# Fitting a minibinder to ribosomal protein uS9c

The small ribosomal subunit protein uS9c poses a mixed chemical problem. The site considered here combines nonpolar side chains, proline-containing loops, acidic residues and strands that carry lysine and arginine. A binder has to cover the greasy parts while compensating for the water it strips from the polar ones.

The target sequence is: MFIGKGRRKRAIARISLLPKPLEASDSTYSCTINGQPLQSYFHNDPFSLLTVEGPFKLLSDQEHPFLDVDVKVRGGGLSSQAEAIRLGVSKALVAMQPPLRHLLREQGFLTSDARRKERKKYGLKKARKASQFSKR

The starting design, a 66-residue minibinder with two helices at the interface, is: DSEFDDEEEFLRHYRESKRKYREYQRRLRAARGNGEKMRRIRLYLRVYRNFGAHLRRLIREARARQ

Structure prediction before any mutation:
């Protein structure tokens, strides 16, 4: 499996991507979040669904395997969770197909939150090390 | 996730990646003459190579934190 981790505010997400067998052909991906279908987990909220689905929409223009996506997420609110999942999915996709990094970066899907970045600018030289310090 | 639990999971998936890579190598040979199928199989070969590299990296990182 390809593992990606994402954080947004208090939300923490761990994504696992597993290629479907070559013979599987019914959809480009299936996604479960904490054991629930994506739509059920987010109560069909269109904003959260668009956030999570963003990286997969970029994938539709690329050749890729069909995927089983499993997400374990906790903490924060639903919008923060959706953003944490998007970051984690994007990291896992880069591990699977490294050339996707440029596309995902251009859309901002590989950027951590703006508040973390701003803290780095003002004196977060030490806080930047915290994110490098933890590679889990 | 404890490092020991993560390493054992990563090792299991790493061995699976090697098995899958060999399987798709054989399937590529069997698909000779079918260009579309060969192209899909080559995609899966690249993916499983990246799978193995990803897991090797995670295993090294887990061991280095010991």
């Amino acid at each position: 499996m390809f593992i990606g981790k994402g954080r947004r505010k208090r939300a923490i997400a761990r994504i696992s991507l597993l290629p479907k067998p070559l013979e599987a052909s019914d959809s480009t991906y299936s996604c479960t979040i904490n054991g629930q279908p994506l739509q059920s987990y987010f109560h069909n909220d269109p904003f959260s669904l668009l956030t999570v689905e963003g990286p997969f929409k970029l994938l539709s223009d690329q050749e890729h395997p069909f995927l089983d996506v499993d997400v374990k997420v906790r903490g924060g609110g639903l919008s923060s969770q959706a953003e944490a999942i998007r970051l984690g999915v994007s990291k896992a996709l880069v591990a699977m197909q490294p050339p996707l990094r440029h596309l995902l970066r251009e859309q901002g899907f590989l950027t951590s939150d703006a508040r973390r970045k701003e803290r780095k600018k003002y004196g977060l030289k030490k806080a930047r090390k915290a994110s490098q310090f933890s590679k889990r | 996730d404890s490092e020991f639990d993560d390493e054992e999971e990563f090792l299991r998936h790493y061995r699976e990646s090697k098995r899958k890579y060999r399987e798709y190598q054989r399937r590529l040979r069997a698909a000779r003459g079918n260009g579309e199928k060969m192209r899909r199989i080559r995609l899966y070969l690249r993916v499983y190579r990246n799978f193995g590299a990803h897991l090797r990296r995670l295993i090294r990182e887990a061991r280095a934190r010991q």

All structures described here, and every gain, loss or tie in binding, are computed rather than measured. Each variant makes one mutation in the parent sequence, meaning the best binder so far.

## The target's amino terminus and neighboring loops

H13K replaces a histidine in the binder's first helix that rests against target M1. The mutation is predicted to leave the stability of the complex about unchanged, so the parent sequence stays. Lysine also lies against M1, suggesting that this contact does not need a ring. Elsewhere, binder V47 gains contact with target P19, while binder E9 loses its salt bridge to target R14.

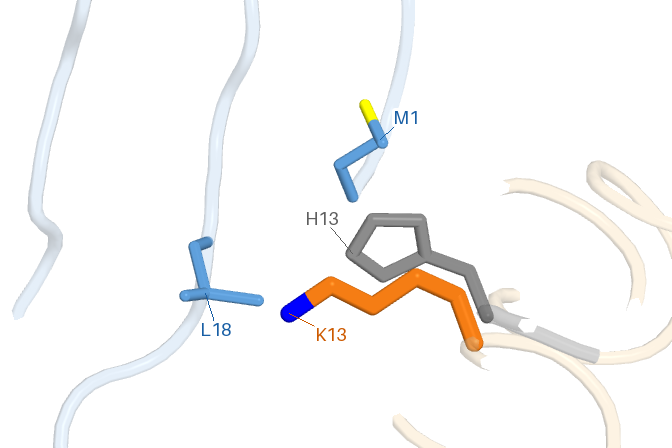
H13K is shown near target M1 and L18, with the old side chain gray, the new one orange and target residues blue. In every panel, a dashed line is a polar contact in that particular model; some don't hold up in repeat predictions, and the text doesn't count them.

Y44W alters a second-helix tyrosine that hydrogen-bonds to the backbone of target K20 and nestles against P21, L22 and P65. The prediction classes it as strongly affinity-reducing. The variant cannot be placed reliably on the target, so its contacts are unknown. Tryptophan is bulkier and lacks the hydroxyl, and either difference could spoil the fit.

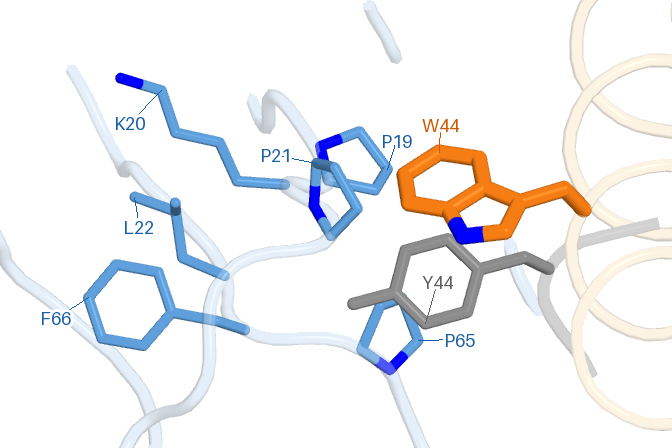
Y44W is shown with target P19, K20, P21, L22, P65 and F66.

V47W enlarges a second-helix valine that sits against target F2, P65 and M96. The computed effect is highly unfavorable for binding. Tryptophan keeps those partners and adds target P19 and L67, but binder N50 loses its hydrogen bond to the target's M96 backbone. The large ring may reach more residues at the cost of seating the helix less well.

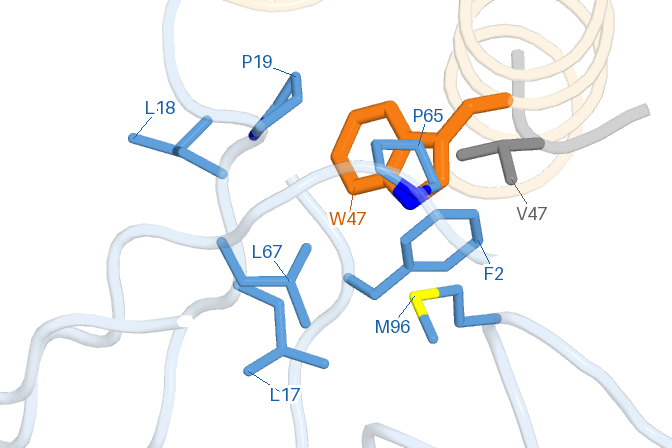
V47W is shown among target F2, P19, P65, L67 and M96.

V47Y puts a different ring in place of the same valine, beside target F2, P65 and M96. This binder is predicted to stick far less well than the parent sequence. Tyrosine adds target P19 and a hydrogen bond to the L17 backbone, and binder R40 and Y44 pick up contacts too. However, binder Y24 loses its hydrogen bond to target L22, and binder L43 leaves target H64 and P65. Both aromatic variants suggest that bulk here disturbs the surrounding interface, and valine stays.

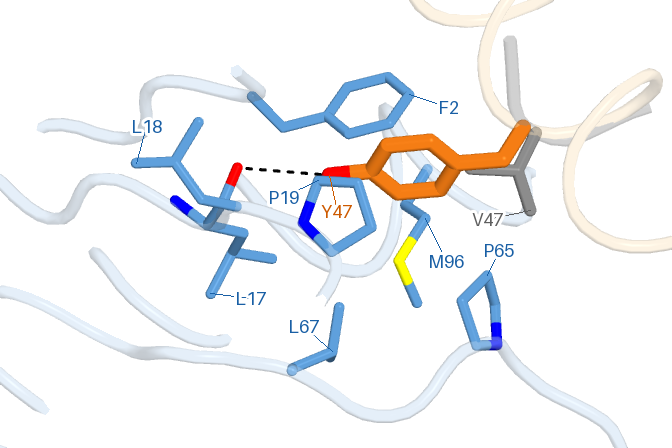
V47Y is shown among target F2, L17, P19, P65 and M96.

Y48R exchanges the next residue along the helix, a tyrosine lying on target P19, for arginine. In the model, this makes for a much worse binder. Arginine only grazes target L18, and despite some new contacts with the target's prolines, binder Y24, R27 and I41 lose interactions with target L22 and E23. Aromatic faces pair well with proline, and this pairing probably helps position the binder along the loop.

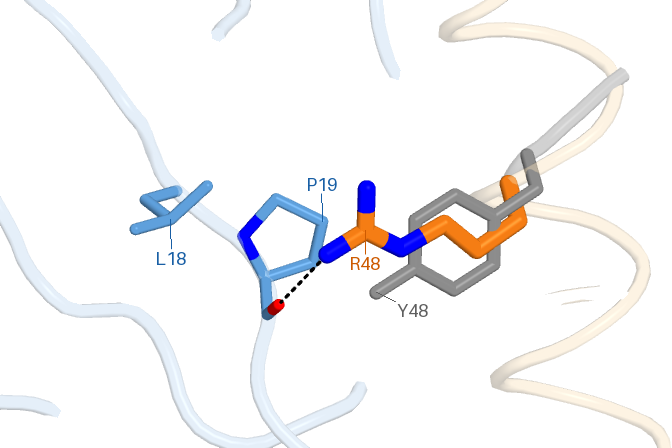
Y48R is shown beside target L18 and P19.

R40I removes a second-helix arginine that hydrogen-bonds to the backbone of target H64. Binding is expected to fall sharply relative to the parent sequence. No dependable bound arrangement emerges, so the cause is uncertain, although a short, branched hydrocarbon offers neither arginine's reach nor its hydrogen-bond donors.

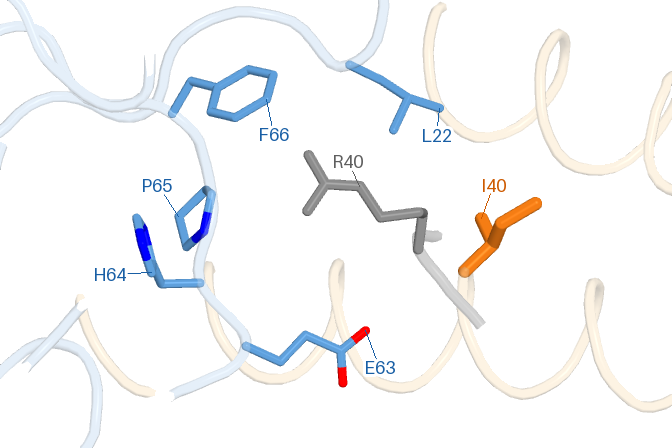
R40I is laid onto the parent's pose, with target L22, E63, H64, P65 and F66.

## The far end of the second helix

N50L replaces an asparagine that touches target F2 and hydrogen-bonds to the backbone of M96. The mutation is predicted to destabilize the complex. Leucine keeps only the F2 contact, so it seems to give up a hydrogen bond without finding a new partner. Elsewhere, binder F51 reaches target L18, and binder R65 comes near target K5, where the like charges may repel.

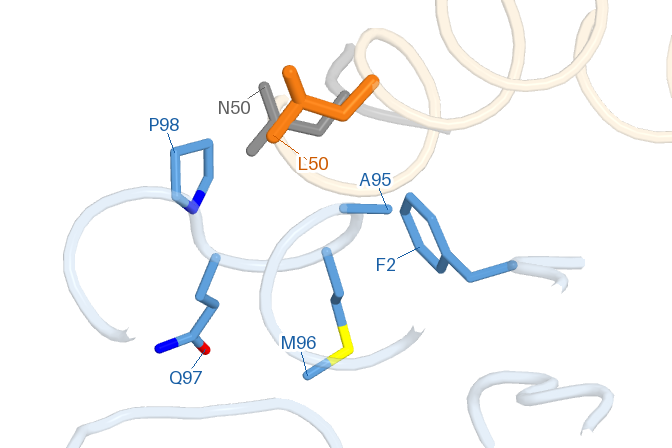
N50L is shown with target F2, A95, M96, Q97 and P98.

E61L changes a glutamate that has no lasting contact with the target. It is computed to be affinity-neutral, and the starting design remains the parent sequence. Leucine finds no partner either, which probably explains the tie, although binder Y44 loses contact with target P21 and binder L58 with target I3.

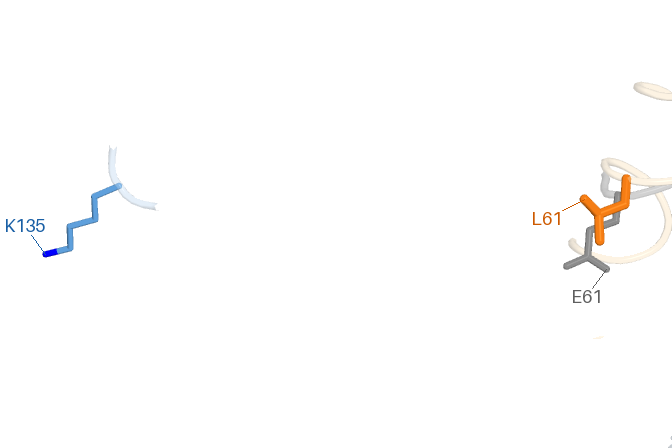
E61L is shown with target K135.

## The target's strands and the rim of the site

F4W changes a phenylalanine in the binder's opening loop that makes no persistent contact with the target. The predicted effect is favorable for binding, and this variant becomes the parent sequence. Tryptophan lies across target I12, R14, K72, V73 and R74, and binder D5 gains a salt bridge to R14, while binder F10 leaves target I3. The broad indole ring likely anchors the loop, since it suits both nonpolar residues and the long side chains of lysine and arginine.

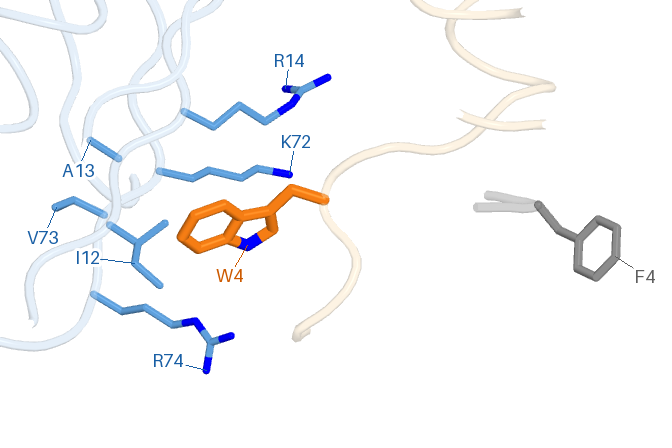
F4W is shown with target I12, R14, K72, V73 and R74, with the old binder laid onto the new pose.

K37L replaces a lysine early in the second helix, also without a steady partner on the target. The resulting binder is predicted to stick better than the parent sequence, so L37 is carried forward with W4. Leucine merely brushes target L22, and the contacts do not explain the gain. It may stabilize the helix or ease repulsion in a positively charged stretch of the binder.

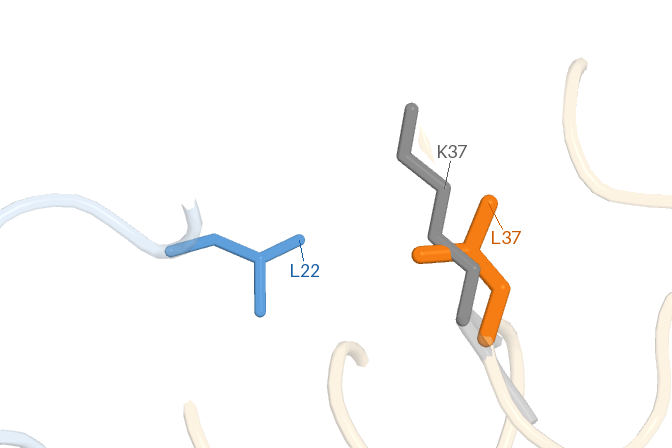
K37L is shown beside target L22.

N50M returns to the asparagine that touches target F2 and bonds to the M96 backbone. By prediction it makes for an essentially unchanged binder, and it is not kept. Methionine loses the hydrogen bond but holds F2 and reaches target P98, while binder H54 loses contact with target A95. The P98 contact, which leucine lacks, may make up for the missing bond.

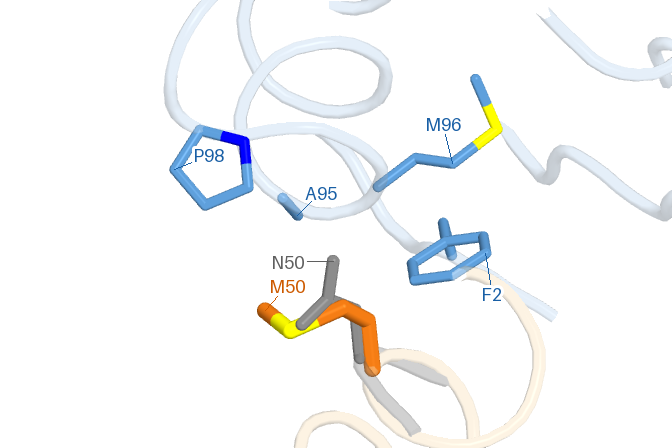
N50M is shown with target F2, A95, M96 and P98.

D5Q neutralizes a loop aspartate that now forms salt bridges with target K5 and R14. Binding is expected to decrease relative to the parent sequence. Glutamine makes no stable contact, binder E3 loses its salt bridge to target R74, and binder W4 slips off target K72 and R74. The negative charge appears to help hold the whole loop against this basic surface.

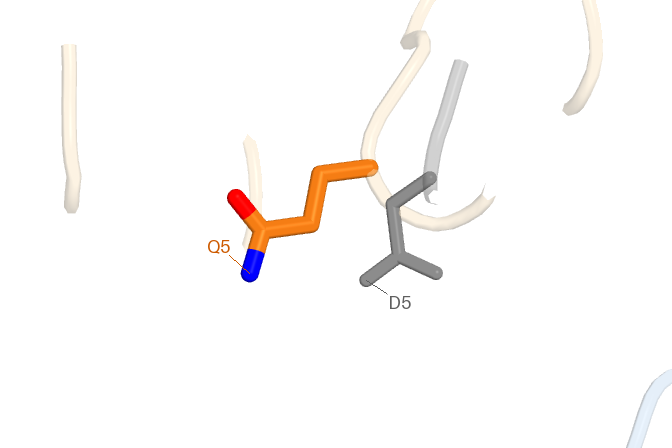
D5Q is shown with the old binder laid onto the new pose and no target residue near enough to draw.

## The target's L22 loop and F2 patch

R27V shortens a first-helix arginine that leans on target L22 and forms a salt bridge with target E23. The modelled complex is about as stable as before, and the parent sequence stands. Valine has no regular partner, and the binder's own E23 ends up near target E23. Binder Y48 gains a hydrogen bond to the target's P19 backbone, while binder W4 loses target I12 and binder E9 loses target R14. These changes may balance, or the arginine's salt bridge may be worth little in competition with water.

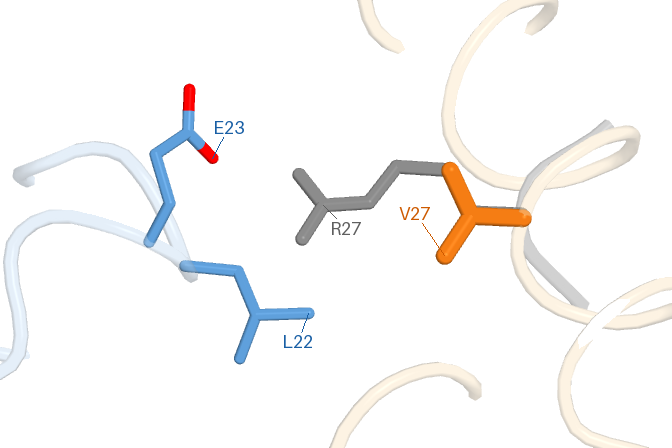
R27V is shown beside target L22 and E23.

F51M swaps a second-helix phenylalanine, in contact with target M1, F2 and L18, for methionine. The prediction classes it as affinity-enhancing, and it joins W4 and L37 in the parent sequence. Methionine keeps target M1 and F2 and trades L18 for P19. A flexible nonpolar chain plausibly follows this surface better than a rigid ring does.

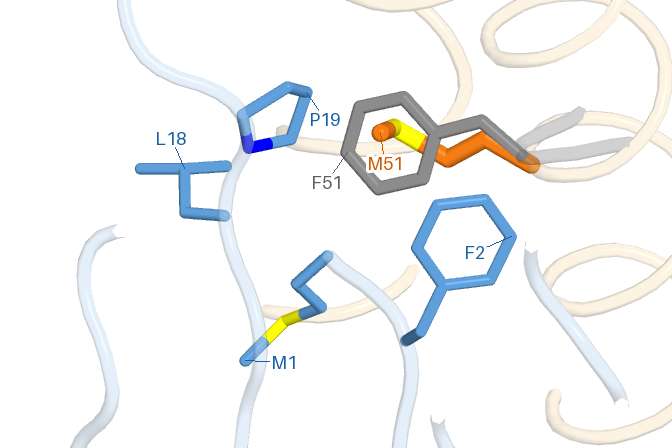
F51M is shown among target M1, F2, L18 and P19.

N50Y puts an aromatic ring in place of the asparagine that meets target F2 and the M96 backbone. The computed effect on binding is neutral, so asparagine stays. Like methionine, tyrosine touches target F2 and P98 without the hydrogen bond. This again suggests that reaching P98 compensates, although the leucine variant has a different parent sequence.

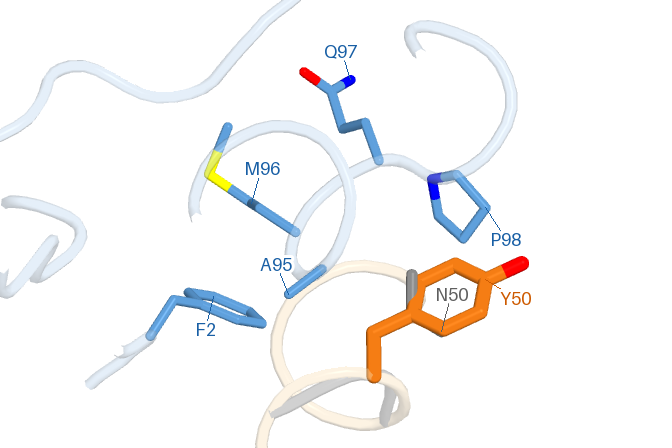
N50Y is shown with target F2, A95, M96, Q97 and P98.

R27Y again replaces the arginine that contacts target L22 and E23. This binder is predicted to stick about as well as the parent sequence, which is retained. Tyrosine only skims target E23, and the binder's E23 once more sits near that like charge. Two quite different replacements are tolerated, so the salt bridge probably adds little.

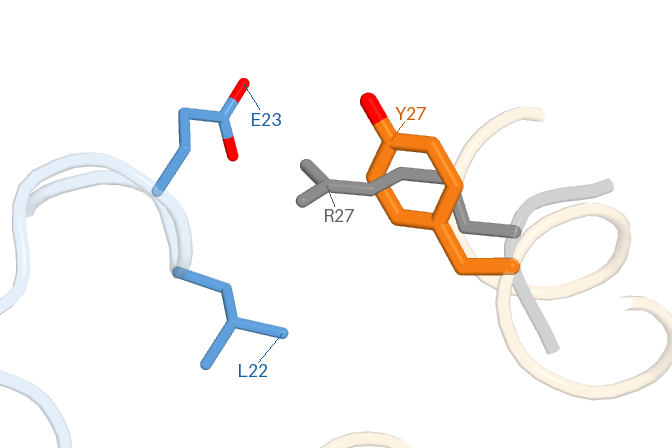
R27Y is shown beside target L22 and E23.

## The interface as a whole

The best design carries F4W, K37L and F51M. It is predicted to bind far better than the start, and its interface is modelled with confidence.

Its sequence is: DSEWDDEEEFLRHYRESKRKYREYQRRLRAARGNGELMRRIRLYLRVYRNMGAHLRRLIREARARQ

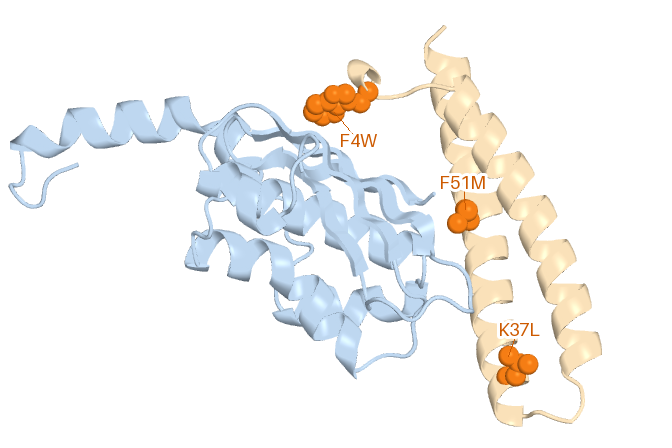
The final complex is shown with the target pale blue, the binder pale orange and the side chains from F4W, K37L and F51M as orange spheres.

The predictions favor a closely fitted nonpolar center on the binder's second helix. That means a small valine at 47, a flexible methionine at 51, and tyrosines at 44 and 48 against the target's prolines. They also favor leucine at 37 and arginine at 40, though in the final model that arginine rests on target L22 instead of bonding to H64. Binder Y24 and H54 add hydrogen bonds to the target backbone, but no variant tests them.

Against the target's basic strands, the predictions favor tryptophan at binder position 4 with a negative charge at 5. Position 50 appears to need either a hydrogen bond to the target backbone or enough reach to meet target P98, while positions 13, 27 and 61 tolerate the replacements tried. The changes to avoid, by prediction, are large rings at 47, tryptophan at 44, arginine at 48, isoleucine at 40, leucine at 50 and loss of the charge at 5.